# Nanobody mutations against a DUF3090 domain-containing protein

The target was a DUF3090 domain-containing protein from the Terrabacteria group.

Target sequence: MPTIVHGFDWPDRLVVGTIGRPGERSFYLQARDGRRVVSVALEKEQSAVLAEKLDELLDEVATVEDNRFSVPPTVPRELYDVEPLDQPVEAEFRAGALSLGFDPATAQVVIEAYPIDDEVEILAEEEDVDGEVEAVVEIPEPAELLQVKIPVGTARAFVERTREVVAAGRPPGSL

Starting nanobody, numbered sequentially: QVQLVESGGGLVQPGRSLRLSCAASGYIISFANMAWYRQAPGKQRELVASILFDGSTNYADSVKGRFTISRDNGKNTVYLQMNSLKPEDTAVYYCNVQYRNYWGQGTQVTVSS

The predicted pose of the binder on its target:
């Protein structure tokens, strides 16, 4: 089946948020563009790593040709999004893998999430002309994915807000 | 959008080493999920090694301990260091953005006396 791409190019909103009680919160990555809303379930640790690695990517992009892409050194206050998740929150899928990139032609950060992959499935075994059986590993393409493209300023704000959301989910007395 | 170019293949004797390179352009791959696949004559492509956005790595059992995937973010390049090469490692090696359909053109590795 062809891959379903939930694509957002400069969405109205991109946030990590939570539903539930302290200590039992469910994390979601949510993108909105007009009436279209897609939510992807994350683990707390995935959310923390996402923020960490995106911050590192932004610092790397900032070193390119004397910051030719104008990565802000601090969070642009006007882009900081503290609003709750848009309701209803129904995950399209749970993220199994994340990916980050940067497209220099558009000056956009690219965030991707892929479903939990139960494993690369061996779909067929084929005999060659000599009668040997070989395992065939299908090159994995996911059934669906989330792809979000955002400008570097939005990415800075997203990192900081995501860190705050992750930190708020810690048990009392934790660092 | 992303372009991947593999290099470093060649003809080598068993027990020798090669280092494959995958240079990316049109996209910064520092935190992309990158993989090396190989395809031997008459066989399907198989995963050899991967390096994920968080830096964790995975290897096929047949290459564990002999092959090392790594990434140089300053050069936007992924490497496959292949040590202790065996004739069964003979294949075309492909670089890939894992979970997406972005492939390089491949580089031939032949391990033969």
């Amino acid at each position: 089946m062809p891959t379903i791409v939930h694509g957002f190019d400069w969405p109205d909103r991109l946030v990590v948020g939570t539903i539930g009680r302290p200590g039992e919160r469910s994390f979601y990555l949510q993108a909105r563009d007009g009436r279209r809303v897609v939510s992807v379930a994350l683990e707390k640790e995935q959310s923390a790593v996402l923020a960490e690695k995106l911050d590192e990517l932004l610092d790397e992009v900032a070193t390119v040709e004397d910051n030719r892409f104008s990565v802000p050194p601090t969070v642009p206050r006007e882009l900081y999004d503290v609003e709750p998740l848009d309701q209803p929150v129904e995950a399209e899928f749970r993220a199994g893998a994340l990916s980050l990139g940067f497209d220099p032609a558009t000056a956009q950060v690219v965030i991707e999430a892929y479903p939990i992959d139960d494993e690369v499935e061996i779909l067929a075994e084929e005999e060659d002309v000599d009668g040997e059986v070989e395992a065939v590993v299908e090159i994995p393409e996911p059934a669906e994915l989330l792809q979000v493209k955002i400008p570097v300023g939005t990415a800075r704000a997203f990192v900081e807000r995501t860190r705050e959301v992750v930190a708020a989910g810690r048990p009392p007395g934790s660092l | 959008q992303v372009q991947l170019v593999e290099s470093g293949g060649g003809l080598v004797q068993p027990g020798r080493s090669l280092r494959l390179s995958c240079a990316a352009s049109g996209y910064i791959i520092s935190f992309a999920n990158m993989a090396w696949y190989r395809q031997a004559p008459g066989k399907q492509r198989e995963l050899v090694a991967s390096i994920l956005f968080d830096g964790s790595t995975n290897y096929a059992d047949s290459v564990k301990g002999r092959f090392t995937i790594s990434r140089d973010n300053g050069k936007n390049t992924v490497y496959l260091q292949m040590n202790s090469l065996k004739p069964e490692d003979t294949a075309v090696y492909y670089c890939n953005v894992q979970y997406r359909n972005y492939w390089g053109q491949g580089t031939q590795v032949t391990v033969s006396s």

Every structure and binding outcome described here was computed, not measured.

## N101->S

Predicted affinity for N101->S declined from the running best, the starting design. In CDR3, N101 had only grazed target E141, and serine kept no stable contact. Elsewhere, binder N33 and Y37 gained contacts while Y27 lost target V110. These mixed changes did not clearly explain the decline.

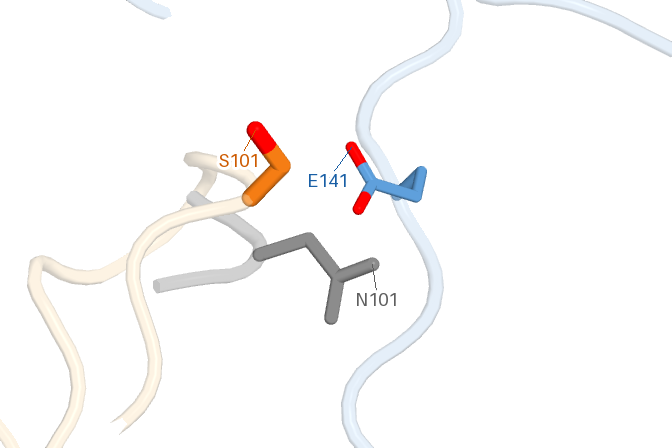
N101->S beside target E141, with the old side chain gray, the new one orange and target residues blue, as in all close-ups. Only one of the repeated predictions is pictured each time, with dashes for its possible hydrogen bonds; some don't hold up in repeat predictions, and the text doesn't count them.

## F53->V

F53->V seemed to hurt predicted binding badly. The CDR2 phenylalanine had rested against target helix residues V49 and K53 and strand residues L98, S99 and L100. The mutant could not be placed reliably, perhaps because valine was too short to span helix and strand.

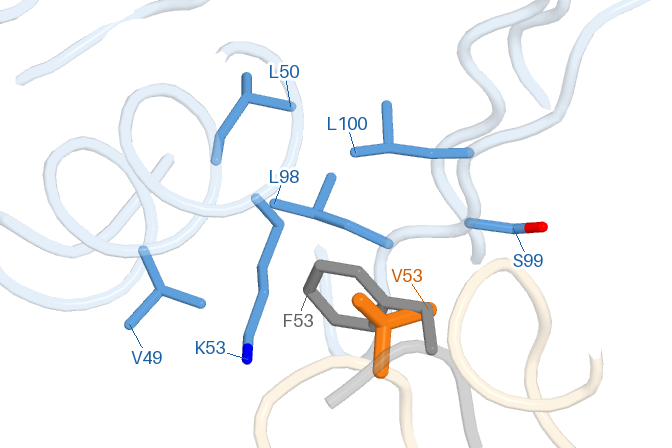
F53->V with target V49, L50, K53 and L98 to L100.

## F31->D

The F31->D mutant looked like a large step backward in the models, which gave no trustworthy complex. F31, in CDR1, had lain against target K53, E56, L57 and L100, with a backbone hydrogen bond to L100. Aspartate probably suffered from placing a negative charge beside leucines and a glutamate.

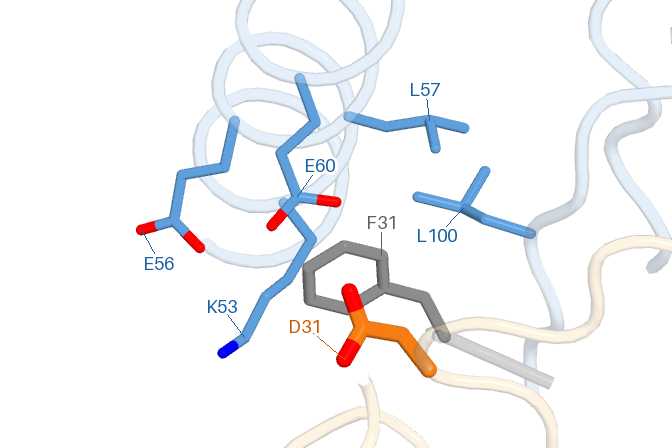
F31->D with target K53, E56, L57, E60 and L100.

## N33->G

With N33->G installed, the nanobody was expected to be a far inferior binder, and its placement became uncertain. The CDR1 asparagine had hydrogen-bonded to the backbone of target L98. Glycine has no side chain to offer and may also have loosened the loop.

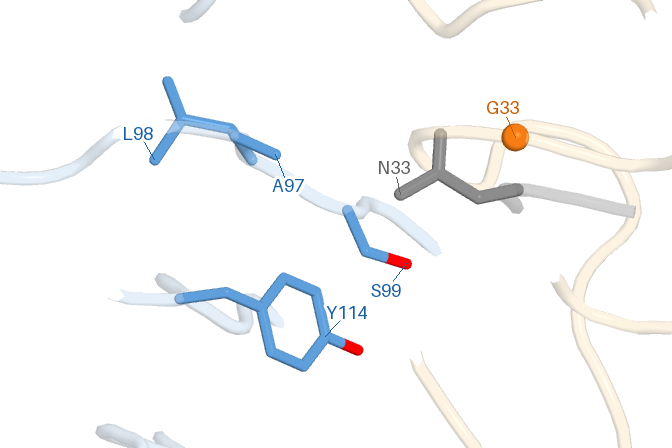
N33->G with target A97, L98, S99 and Y114.

## R100->T

R100->T was predicted to destabilize the complex. The CDR3 arginine had formed a salt bridge with target E112 and leaned on L145, whereas threonine merely brushed target Y114. Binder Y27 and F53 also lost contact with target F102 and S99, respectively. Losing the charge pair was the likely cause.

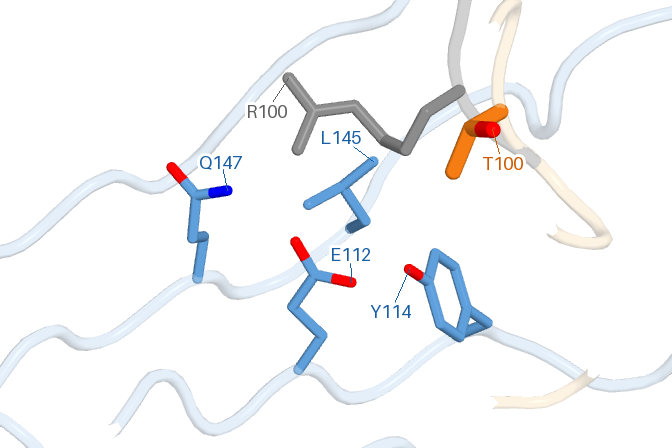
R100->T with target E112, Y114, L145 and Q147.

## Y27->F

Computed affinity for Y27->F fell below the running best. Both rings at this CDR1 position covered target G101, F102, D103 and V110, so the contacts did not reveal why removing the hydroxyl mattered.

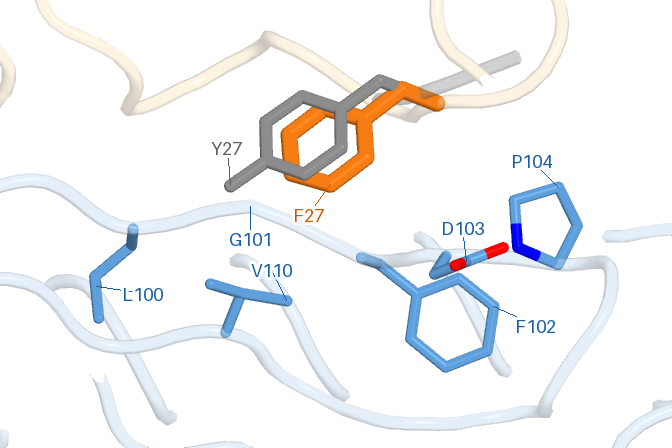
Y27->F with target L100 to P104 and V110.

## D54->N

D54->N appeared to hurt modelled binding. Either residue at this CDR2 position only skimmed target V49 and K53, and binder N33 gained a backbone hydrogen bond to target S99. The contacts left the decline unexplained, though aspartate may have been weakly attracted to the lysine.

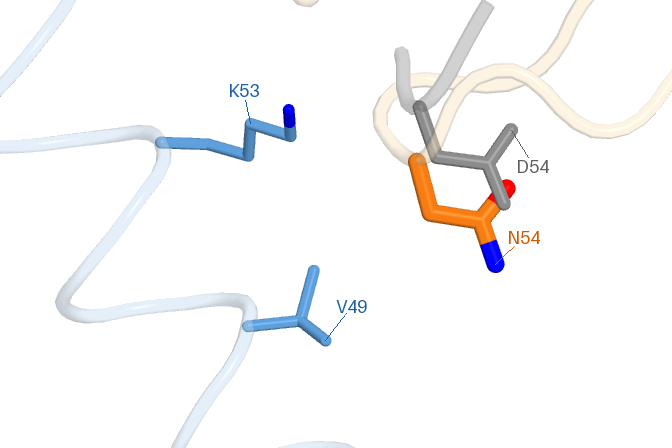
D54->N with target V49 and K53.

## Y27->L

The Y27->L mutant looked like a step backward in predicted binding. Leucine kept target F102 but gave up G101, D103 and V110, although binder Y37 picked up target I139. A flat ring probably covered this strand surface better, but the phenylalanine result suggested that a ring alone was not enough.

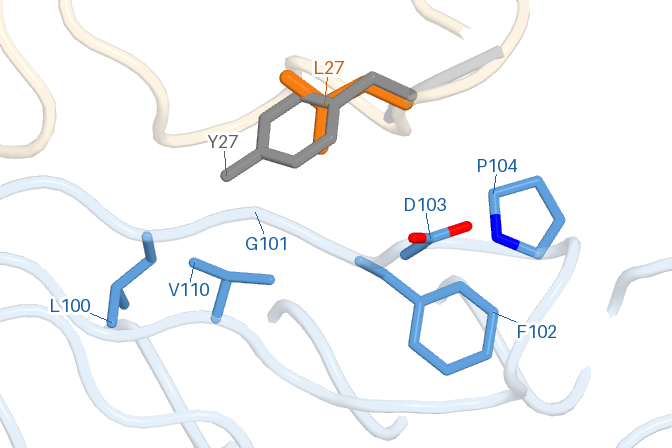
Y27->L with target L100 to P104 and V110.

## R100->I

With R100->I, the nanobody was predicted to be a much poorer binder, with no dependable binding geometry. Isoleucine might have suited target L145, which arginine had touched, but it could not replace the salt bridge to E112.

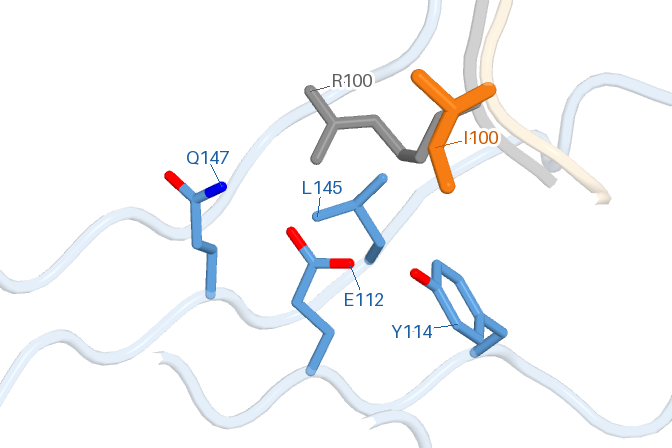
R100->I laid onto the earlier design's pose, with target E112, Y114, L145 and Q147.

## Y99->S

Y99->S strongly destabilized the modelled complex, leaving the nanobody's position unresolved. The CDR3 tyrosine had sat against target A97, Y114 and P142. Aromatic rings pack well with tyrosine and proline, and serine was presumably too small to fill that space.

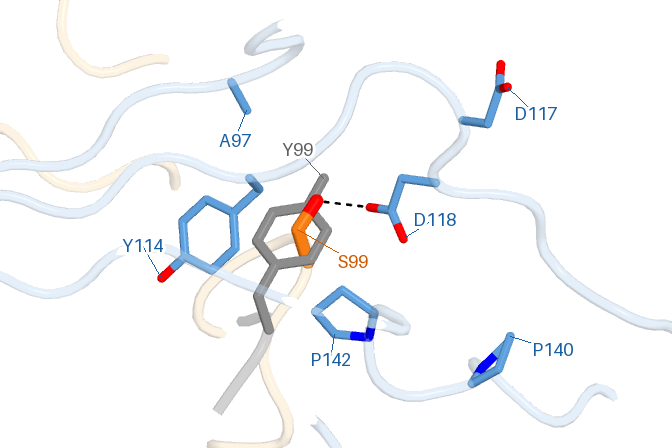
Y99->S with target A97, Y114, D117, D118, P140 and P142.

## F31->W

Predicted affinity for F31->W dropped far below the running best, and no convincing arrangement emerged. Tryptophan is aromatic too, but may have been too bulky for phenylalanine's slot between the target helix (K53, E56, L57) and strand residue L100.

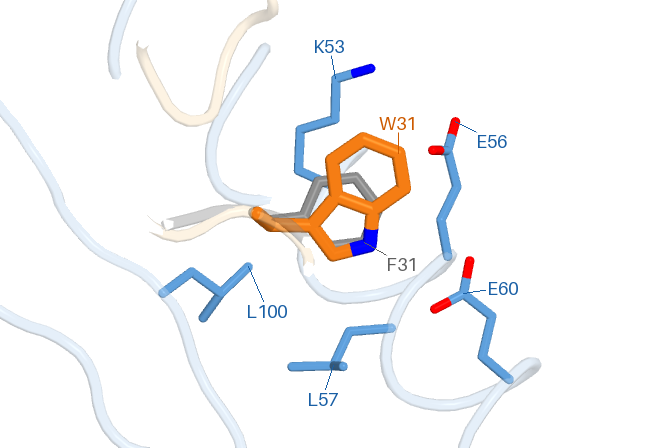
F31->W with target K53, E56, L57, E60 and L100.

## F53->D

F53->D seemed very harmful to predicted binding and yielded no reliable complex. Any attraction to target K53 apparently could not make up for replacing a ring with a small, charged group against V49, L98 and L100.

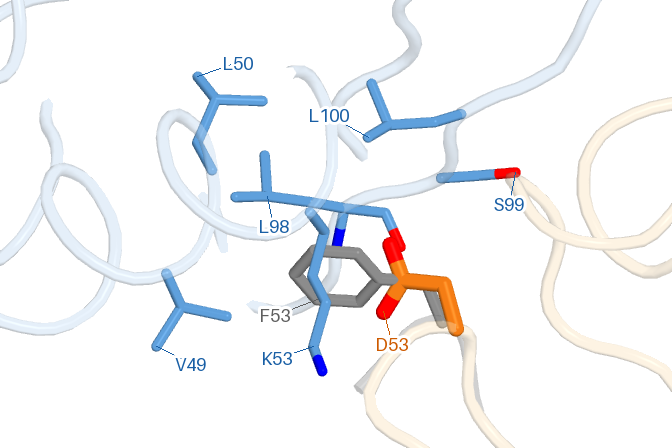
F53->D laid onto the earlier design's pose, with target V49, L50, K53 and L98 to L100.

## R100->V

The R100->V mutant looked like a major setback, as the models could not settle on its placement. Like threonine and isoleucine, valine is short, beta-branched and uncharged. Together they suggested that arginine's reach and charge toward target E112 mattered, although branching may have carried its own cost.

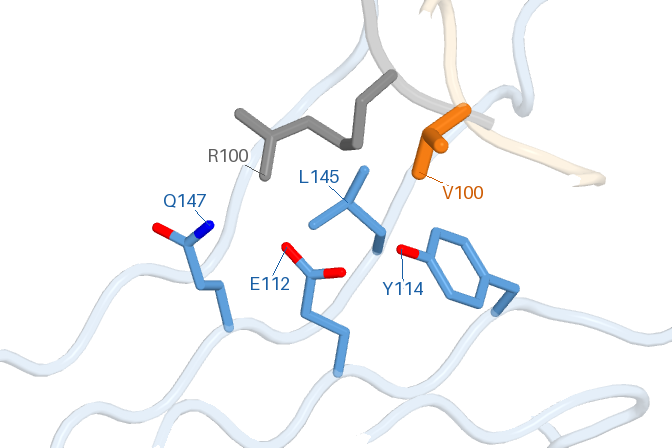
R100->V with target E112, Y114, L145 and Q147.

## F53->W

With F53->W installed, the nanobody was expected to be a superior binder, and it became the running best. Tryptophan kept target V49, K53 and L98 and reached L50, while dropping S99 and L100. Framework Q44 also met target V137. The larger ring probably filled the hydrophobic space beside the helix more fully.

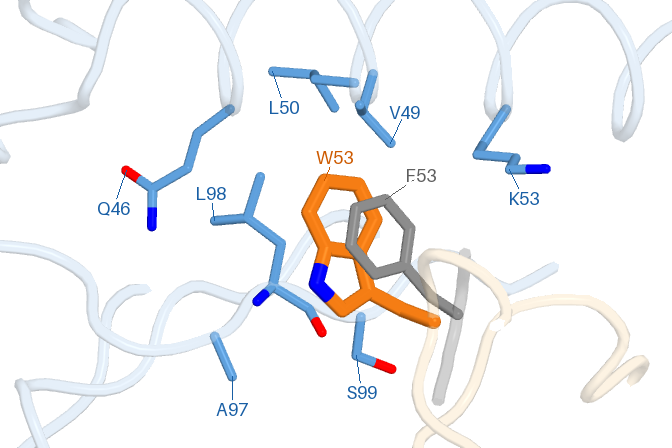
F53->W with target Q46, V49, L50, K53 and A97 to S99.

## F31->I

F31->I, made on the W53 design, was predicted to destabilize the complex severely. Isoleucine still touched target K53 and L100 but lost E56, L57 and the backbone hydrogen bond. The nanobody shifted, separating binder Y27 from target F102, S30 from E60 and Q44 from V137. Hydrophobicity without phenylalanine's shape was apparently insufficient.

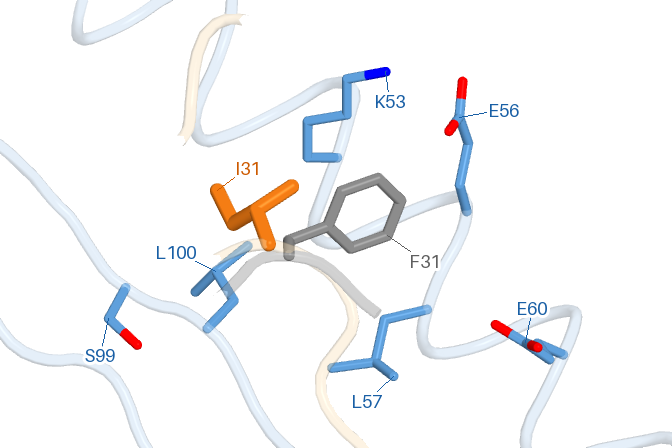
F31->I with target K53, E56, L57, E60, S99 and L100.

## Q98->I

Computed affinity for Q98->I rose far above the running best, and the mutation was carried forward with W53. The CDR3 glutamine had made no lasting target contact, but isoleucine settled against target loop residue I139. Binder L47 and Y99 also closed on I139, and W53 reached target A97. The new side chain seemed to complete a hydrophobic cluster that held the loop.

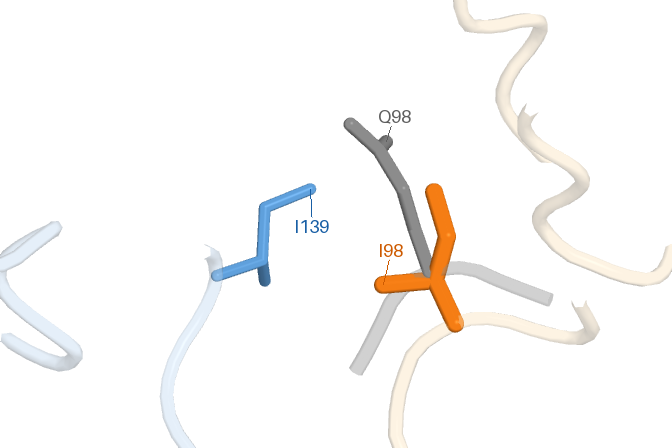
Q98->I with target I139.

## Y99->R

Y99->R, made on the F53->W + Q98->I design, seemed to hurt predicted binding greatly. Arginine retained target Y114, I139 and P142 and hydrogen-bonded to the backbone of P140. Binder A32 gained a backbone bond to target L100, while binder R100 stopped packing against target E112. The contacts hardly explained so large a drop, though a flexible, charged chain may have suited this nonpolar patch less well than a ring.

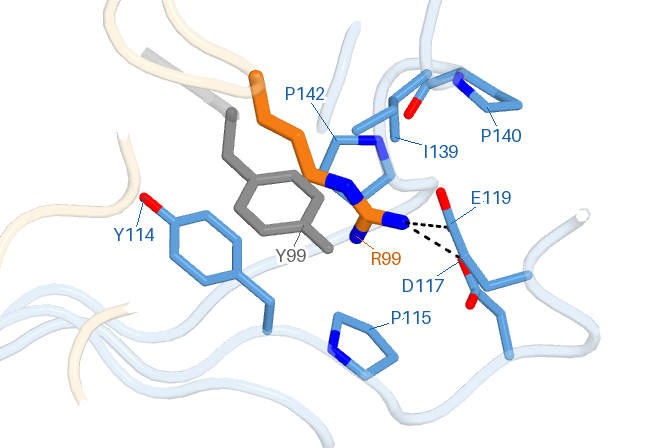
Y99->R with target Y114, P115, D117, E119, I139, P140 and P142.

## W53->F

The W53->F mutant looked like a large step backward in the models. Phenylalanine lost target L50 and A97, and neither its contact with S99 nor a backbone bond from binder A32 to target L100 compensated. Tryptophan's extra surface therefore appeared to matter with I98 present too, and W53 stayed.

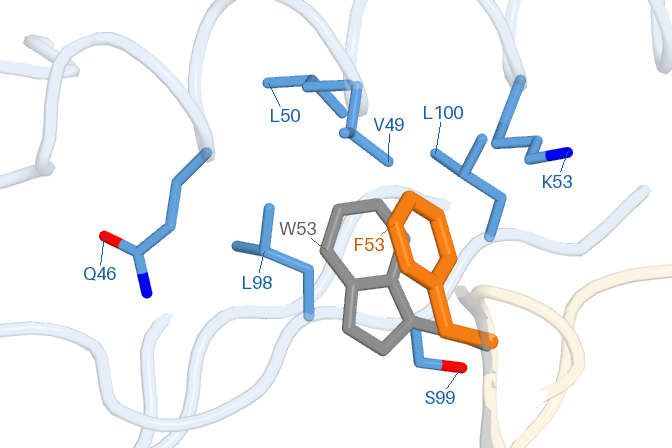
W53->F with target Q46, V49, L50, K53 and L98 to L100.

## Final design

The best design was F53->W + Q98->I. It was predicted to bind far better than the start, and its interface was modelled with confidence.

Final sequence: QVQLVESGGGLVQPGRSLRLSCAASGYIISFANMAWYRQAPGKQRELVASILWDGSTNYADSVKGRFTISRDNGKNTVYLQMNSLKPEDTAVYYCNVIYRNYWGQGTQVTVSS

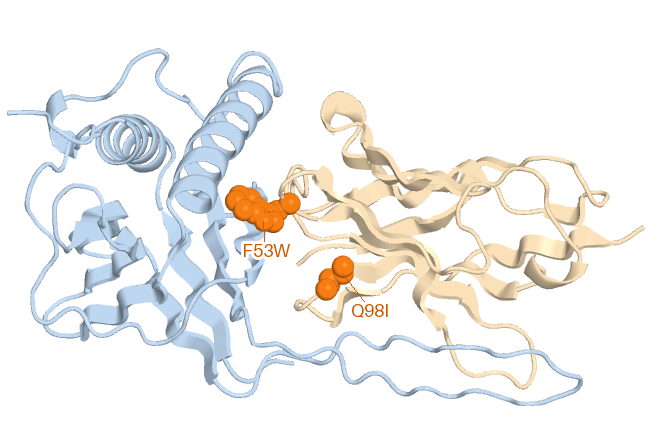
The whole final complex, with the target pale blue, the binder pale orange and the side chains that differ from the start as orange spheres.

## What the predictions favored

In CDR1, the predictions favored tyrosine at 27 over the target strand, phenylalanine at 31 between helix and strand, and asparagine at 33 bonding to the backbone of target L98. Backbone bonds from binder I28 and F31 to target F102 and L100 also supported the final interface, as did hydrogen bonds from binder S30 and N73 to target E60, although I28, S30 and N73 were never varied.

In CDR2, position 53 did best with a large aromatic, tryptophan, reaching target L50 and A97. In CDR3, the models preferred a hydrophobic residue at 98 against target I139, tyrosine at 99 against target Y114 and P142, and arginine at 100 paired with target E112.

The predictions argued against shrinking the aromatic side chains, putting charge at 31, 53 or 99, removing the side chain at 33, or using short uncharged residues at 100. Extra bulk suited 53 but not 31, and even mild substitutions at the peripheral D54 and N101 were unfavorable.